Side-chain changes in a minibinder against the mercuric resistance operon regulatory protein

A site that mixes charged side chains, nonpolar groups and exposed loop backbone poses a problem of balance: a binder must cover the nonpolar surface while compensating the polar groups it takes away from water. The target here, the bacterial mercuric resistance operon regulatory protein, presented such a site.

Target sequence: MKGLTIGKLAKSAGIGIETVRFYEKQGLLDPPPRTESNYRIYPDEEIVKLRFIKRAKTLGFSLNEIKGLILLTHDPHATKADIKRRTDEKIKDIRQKIEDLTRMLGALEHLAGACDGHGPVAECPIIEALVSDIEDESHQH

Starting minibinder, 68 residues: SFDEEVAAFLNQGTYSYAEAVAASRFLGEKVRELFRSGSPEAEEALRDYRAFLSIVADDLRARYRLAR

Modelled complex:
């Protein structure tokens, strides 16, 4: 029987053995065939799938979205429009997060501009804003 | 289950470094409690926690490379 052990697969994909088992448990990898000794044997194609999973995670896809993409690549009725639609949805999600981060950056820049950099730390508006948020959260209940 | 909690975090898509740290503390404490209580699920939860840490570390490293 030809294929990779879990250890060789993990090494070739640059991930841990526990990560391979976790992805299998979550349905991102097909259950592999087993040897006569009852060890998992993974086809070489699983290296490509694991690298795909790592790349998609980097672009911000969730595990469920990645599972959906993998299923589409094996669906004989799926089209390029299906992949494009999911990609467009992810682009929109990423743009929203950039907007949120831009707004957070602006708030910090405003706080920094309100602080003249002199006097004791207890009088700094940046510290006061941070302390107030922490106190509110610590009293949640 | 513990593996479902790991999956729920990873199903957020993108997440901040701060969210990853908070999740790792929360999930780590759950694993410690499972061992302290003698739960039969503790060993599997530890394996899933290791997977969580590895996945998150890879995600964050790759994001820094893409940002350059």
């Amino acid at each position: 029987m030809k294929g990779l052990t879990i250890g060789k697969l993990a090494k070739s994909a640059g991930i841990g053995i526990e990560t391979v088992r976790f992805y299998e448990k979550q349905g991102l990898l097909d259950p592999p065939p087993r040897t006569e000794s009852n060890y998992r044997i993974y086809p070489d194609e699983e290296i490509v799938k694991l690298r795909f999973i790592k790349r998609a995670k980097t672009l911000g896809f969730s595990l469920n979205e990645i599972k959906g993409l993998i299923l589409l690549t094996h669906d004989p009725h799926a089209t390029k429009a299906d992949i494009k639609r999911r990609t467009d949805e992810k682009i929109k999600d990423i743009r929203q997060k950039i907007e949120d981060l831009t707004r957070m950056l602006g708030a910090l820049e405003h706080l920094a501009g309100a602080c003249d950099g002199h006097g004791p730390v207890a009088e700094c508006p940046i510290i006061e804003a941070l302390v107030s948020d922490i106190e509110d959260e610590s009293h949640q209940h | 289950s513990f593996d479902e909690e790991v999956a729920a975090f990873l199903n957020q898509g993108t997440y901040s470094y701060a969210e990853a740290v908070a999740a790792s503390r929360f999930l780590g404490e759950k694993v410690r409690e499972l061992f302290r209580s003698g739960s039969p699920e503790a060993e599997e939860a530890l394996r899933d926690y290791r997977a969580f840490l590895s996945i998150v570390a890879d995600d964050l490293r790759a994001r820094y490379r893409l940002a350059r």

All structures and outcomes were computed rather than measured, and experiments could give different results. The starting design had no reliable placement on the target. Each step was compared with the best design up to that point, called the working design.

In step 1, E29R and S54D, placed in the starting design, shifted predicted binding favorably. The binder now took a defined position, with its Asp54, in helix 3, hydrogen bonding to target Thr19 and the backbone of target Gly16. A carboxylate is well suited to accepting such bonds. Binder Arg29, in helix 2, made no lasting contact, so Asp54 seemed the likelier contributor, although the swaps were not separated. Both were kept.

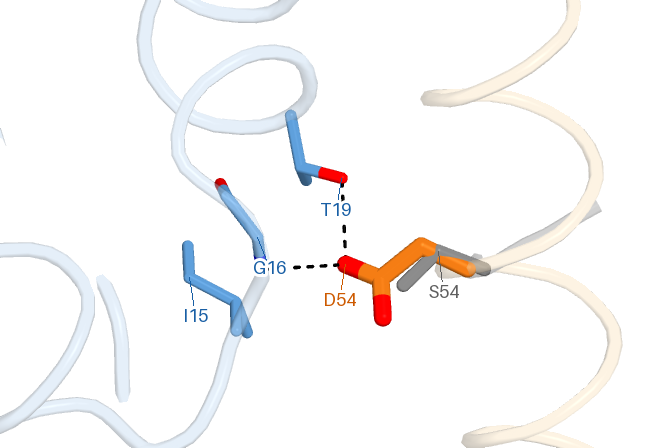
S54D beside target Ile15, Gly16 and Thr19, with the old side chain gray, the new one orange and target residues blue. The close-ups each come from a single predicted structure, whose polar contacts are dashed; the text counts only contacts that most of the models share.

With D48G, A51G and L66T in step 2, the binder was expected to bind far less tightly, and the swaps were dropped. These helix 3 residues had formed a salt bridge to target Lys25 (Asp48), packed against target Glu18, Thr19 and Phe22 (Ala51), and rested on target Thr58 (Leu66). The variant could not be placed reliably. Glycine removes the side chain and loosens helices, and either effect may have contributed.

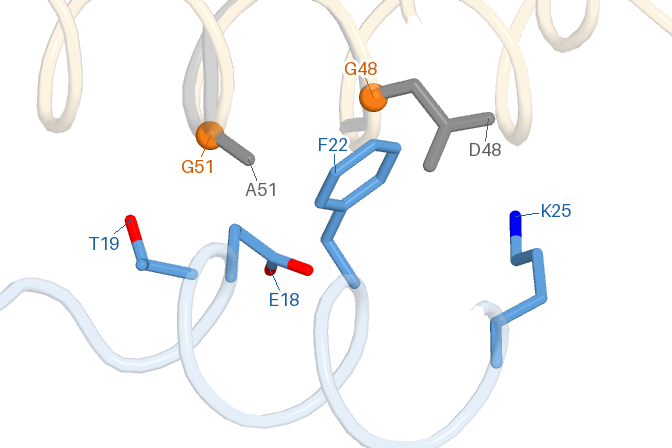
A51G and D48G, overlaid on the earlier design's pose, with target Glu18, Thr19, Phe22 and Lys25.

Following D54Q in step 3, the modelled complex was less stable. Binder Gln54 lay against target Ile15 but lacked the hydrogen bonds to Gly16 and Thr19. This single swap suggested that a short, charged acceptor fitted there better than a longer, neutral amide, and Asp54 stayed.

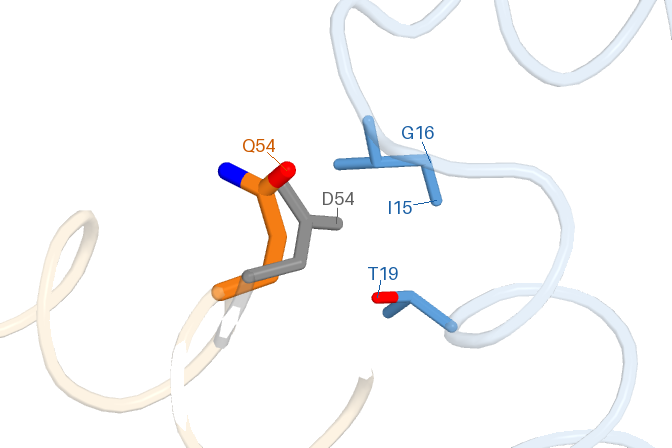
D54Q with target Ile15, Gly16 and Thr19.

Carrying G13N in step 4, the binder was predicted to bind worse than the working design. Its loop residue Gly13 had grazed target Lys57, Gly60, Phe61 and Ser62. Asparagine exchanged the Lys57 contact for equally faint ones with target Glu65 and Lys90. These contacts did not explain the loss, though the loop may have needed the backbone freedom of glycine, which was retained.

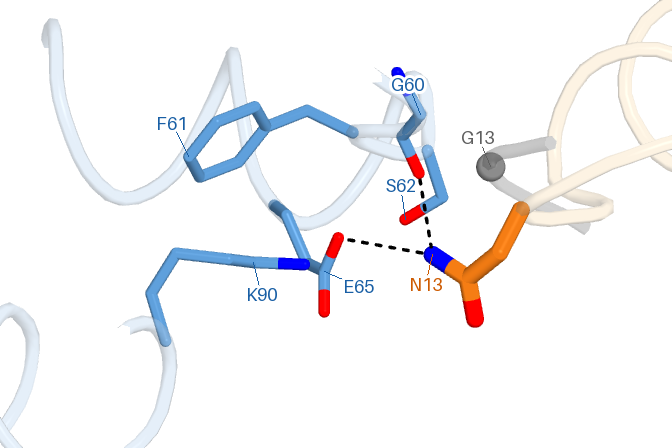
G13N with target Gly60, Phe61, Ser62, Glu65 and Lys90.

In step 5, N11Y and D58V shifted computed binding unfavorably and were discarded. Binder Asn11, in helix 1, had packed against target Ser62 and Asn64 and hydrogen bonded to the backbone of Leu63 and Asn64. Tyrosine only lay against Leu63. In helix 3, binder Val58 met target Lys54 more fully than aspartate had, while binder Ala51 lost contact with target Thr19. The new packing probably failed to repay the lost backbone bonds.

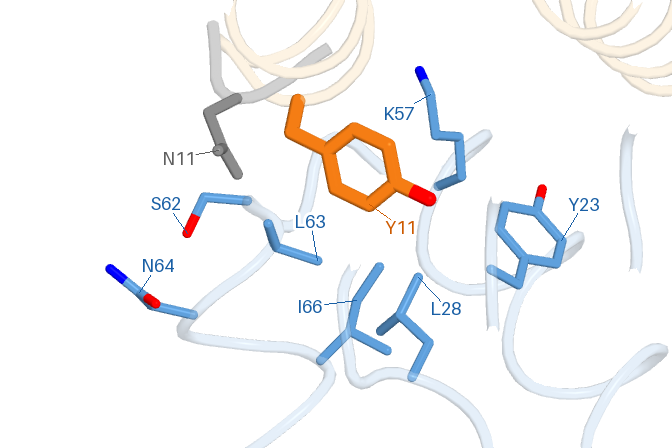
N11Y among target residues including Ser62, Leu63 and Asn64.

With S24A and R47A in step 6, the binder was expected to bind less tightly, and neither swap was kept. Binder Ser24, in helix 2, had made no consistent contact, whereas Arg47, in helix 3, had leaned on target Glu18. The variant's position was uncertain, leaving it unclear whether lost packing or a change within the binder was responsible.

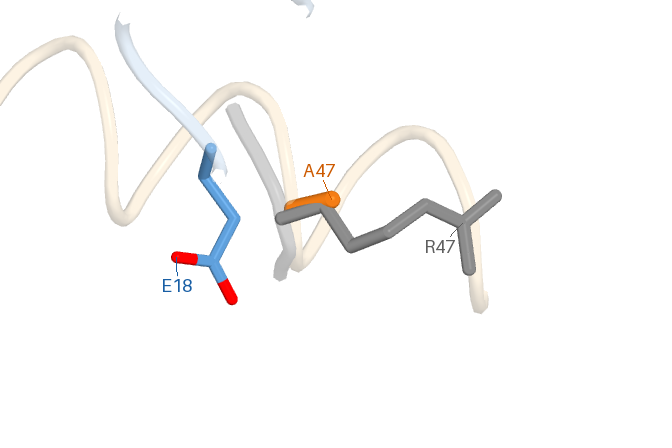
R47A with target Glu18.

Following D3E, N11D and D54S in step 7, the predicted complex was less stable. Binder Glu3, in helix 1, added a salt bridge to target Lys25, and Asp11 kept the backbone bonds while adding hydrogen bonds to target Ser62 and Asn64. Binder Ser54, however, only brushed target Gly16 and Thr19. Elsewhere, binder Asp48 gained packing on target Phe22, and Ala51 lost it on target Thr19. In line with step 3, losing the Asp54 bonds plausibly outweighed any gains. The set was rejected.

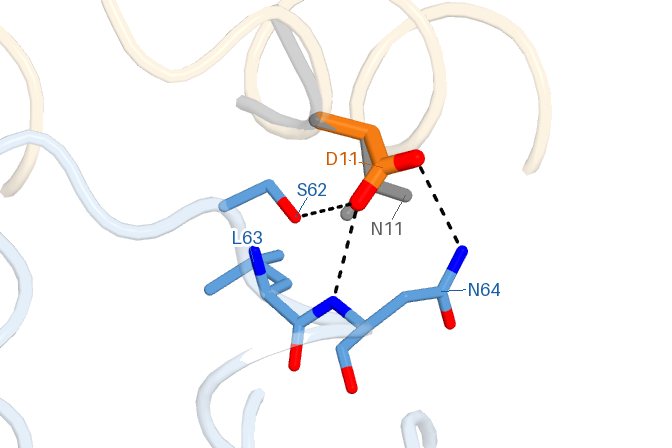
N11D with target Ser62, Leu63 and Asn64.

Carrying D3E, T14I and L66I in step 8, the binder was predicted to bind better, and all three entered the working design. Binder Glu3 preserved aspartate's packing on target Lys25 and hydrogen bond to Gln26, and its longer side chain also formed a salt bridge with Lys25. In the binder's loop, Ile14 traded threonine's hydrogen bond to target Lys97 for nonpolar contact with target Gly60 and Ile94. Binder Ile66 rested on target Thr58 as leucine had, while Ala51 lost its packing on target Thr19. The salt bridge and loop packing were both plausible sources of the gain, but neither was isolated.

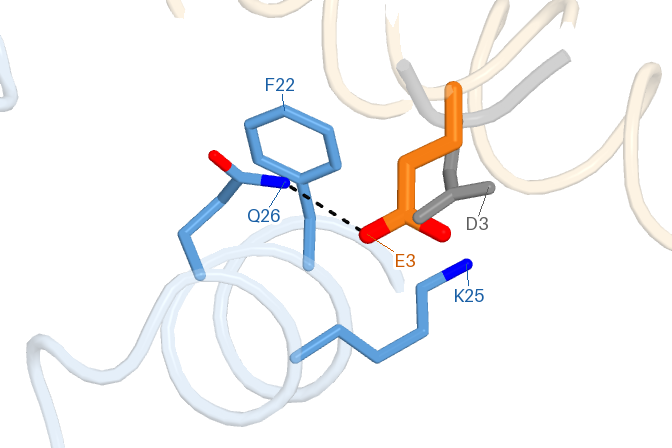
D3E with target Phe22, Lys25 and Gln26.

In step 9, N11A and E44T caused a large unfavorable shift in predicted binding and were dropped. Binder Ala11 lacked the amide that had bonded to the backbone of target Leu63 and Asn64. In helix 3, Thr44 scarcely reached target Lys25, with which Glu44 had formed a salt bridge. Binder Ala51 regained contact with target Thr19, apparently too little to offset these polar losses.

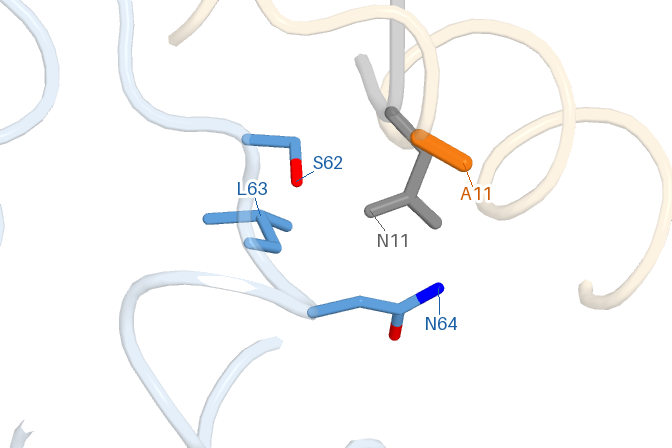
N11A with target Ser62, Leu63 and Asn64.

With E3Q, V6I and D48T in step 10, the binder was expected to bind far less tightly. No dependable complex emerged, and the swaps were discarded. Binder Glu3 and Asp48 had both paired with target Lys25, so removing their charges was a likely cause. An effect from enlarging binder Val6, which had sat against target Phe22 from helix 1, could not be excluded.

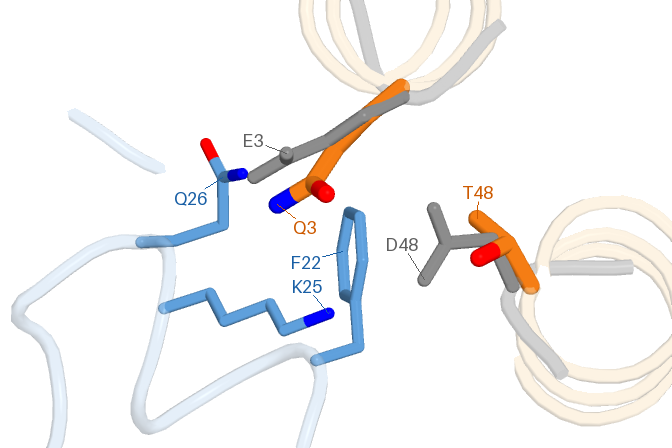
E3Q and D48T with target Phe22, Lys25 and Gln26.

Following E3P, L10V and A51S in step 11, the modelled complex was much less stable and lacked a well-defined arrangement. Proline removed a carboxylate partner of target Lys25. Valine shortened binder Leu10, which had reached from helix 1 to target Phe22 and Leu63, and serine added a hydroxyl where binder Ala51 had met target Glu18 and Phe22. Any of these could have done harm, and none was kept.

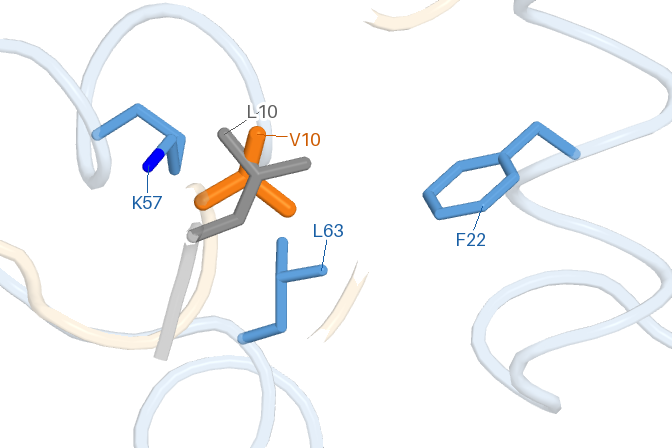
L10V with target Phe22, Lys57 and Leu63.

Carrying E3K and I55F in step 12, the binder was predicted to bind far worse than the working design, which stayed unchanged. Lysine put a positive charge at a position that had paired with target Lys25. Binder Ile55, in helix 3, had nestled among target Thr19, Phe22, Tyr23 and Lys57, where a rigid ring might not fit. Without a trustworthy structure, repulsion and crowding both remained inferences.

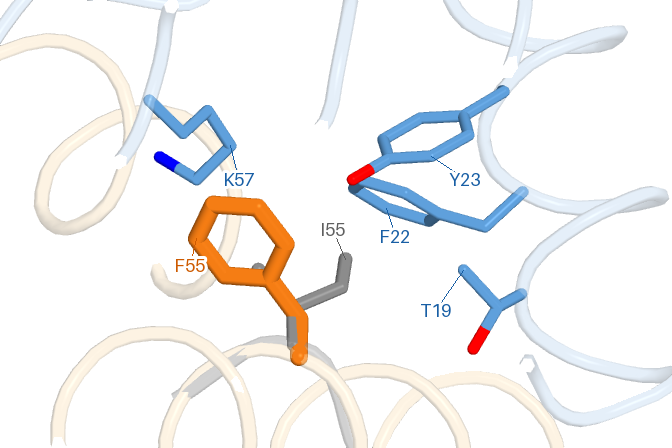
I55F, overlaid on the earlier design's pose, with target Thr19, Phe22, Tyr23 and Lys57.

In step 13, A7L and R47D left predicted binding about where it was and were not adopted. Binder Leu7, in helix 1, packed against target Phe22 and Gln26, which alanine had only skimmed. Binder Asp47 still touched target Glu18 but brought a like charge near it. Meanwhile, binder Arg50 gained a salt bridge to Glu18, and Asp48 gained contact with target Phe22. The gains and the repulsion may have cancelled.

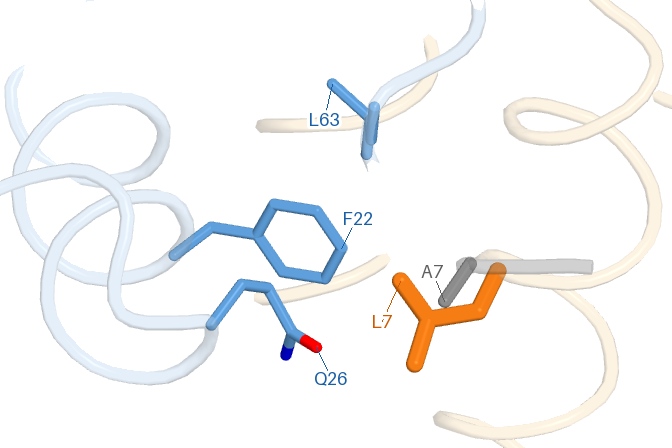
A7L with target Phe22, Gln26 and Leu63.

With E3Q and A51L in step 14, the binder was expected to bind much less tightly, and both swaps were rejected. The variant had no convincing position on the target. Glutamine could not reproduce the salt bridge to target Lys25, and leucine probably overfilled the space that binder Ala51 had occupied beside target Glu18 and Phe22. Their separate effects were unresolved.

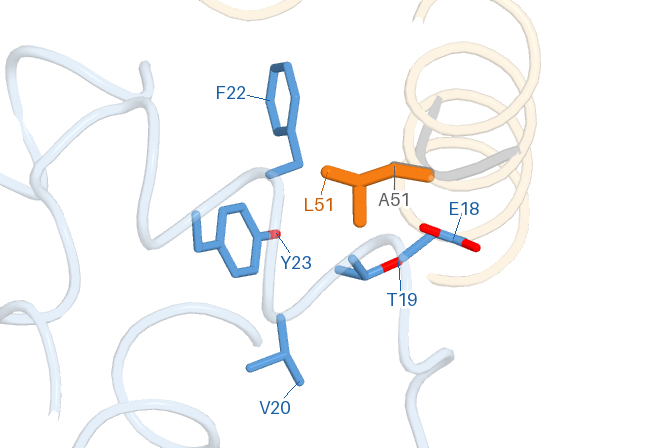
A51L, overlaid on the earlier design's pose, with target Glu18, Thr19, Val20, Phe22 and Tyr23.

Following A22E in step 15, the computed complex was about equally stable. Neither alanine nor glutamate at this helix 2 position made persistent contact with the target, which probably explained why the added charge was tolerated. The swap was not carried forward.

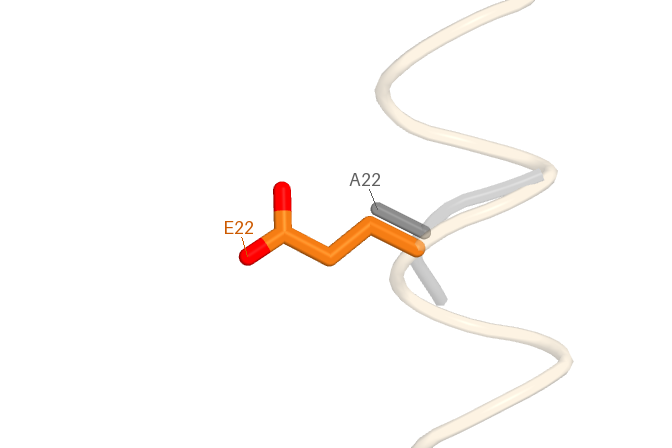
A22E, with no target residue near enough to be drawn.

Carrying Y64A in step 16, the binder was predicted to bind better and became the working design. Neither side chain at this helix 3 position engaged the target steadily, so the contacts did not explain the gain. An indirect effect on the binder's own fold was possible.

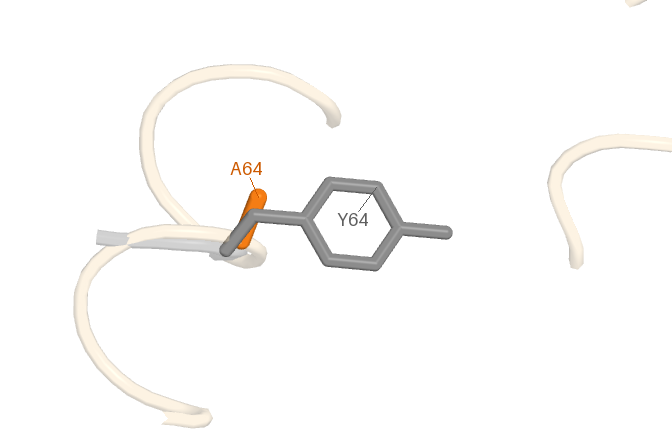
Y64A, with no target residue within drawing range.

In step 17, V6I, A7S and Q12S, all in helix 1, shifted predicted binding unfavorably and were dropped. Binder Ile6 still lay against target Phe22, Ser7 gained a hydrogen bond to target Gln26, and position 12 had no lasting contact before or after. Binder Glu3, however, lost its packing on target Lys25, hinting at a small displacement that the new bond did not repay.

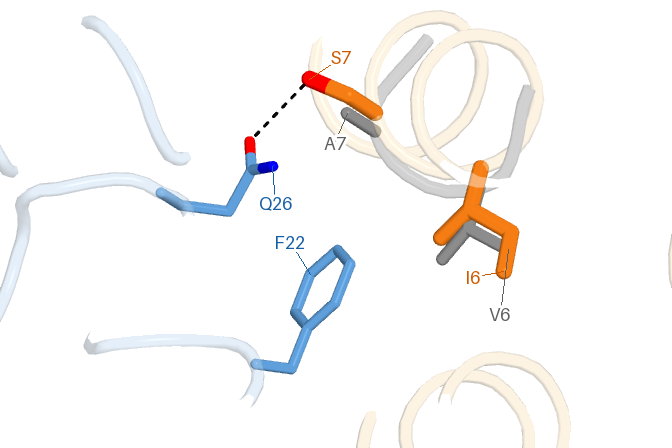
A7S and V6I with target Phe22 and Gln26.

The best design overall came from step 16. It carried D3E, T14I, E29R, S54D, Y64A and L66I, had a confidently modelled interface, and was predicted to bind far better than the start.

Final sequence: SFEEEVAAFLNQGIYSYAEAVAASRFLGRKVRELFRSGSPEAEEALRDYRAFLDIVADDLRARARIAR

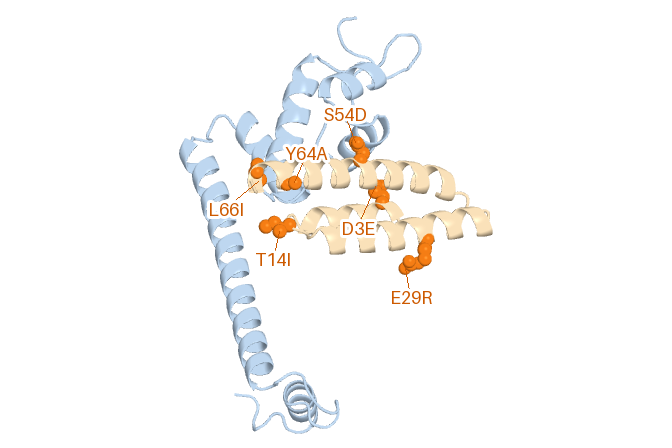
The whole final complex, with the target pale blue, the binder pale orange and side chains that differ from the start as orange spheres.

Overall, the predictions favored a closely fitted nonpolar center, with binder Val6, Leu10, Ala51 and Ile55 around target Phe22. Beside it, they favored acidic side chains at binder positions 3, 44 and 48 to pair with target Lys25. Exposed target backbone was best met by short polar side chains, with binder Asp54 at Gly16 and binder Asn11 at Leu63 and Asn64. At the edges of the best model, binder Ile14 covered target Gly60, Ile94 and Lys97, while binder Asp59, Ala62, Arg63 and Ile66 lined target Lys57 and Thr58.

The predictions argued against replacing binder Asp54 or putting asparagine in place of Gly13. On the weaker evidence of combined swaps, they also disfavored removing the acids around target Lys25, losing the backbone bonds at binder position 11, shortening Leu10, changing the small Ala51 or placing an aromatic ring at position 55.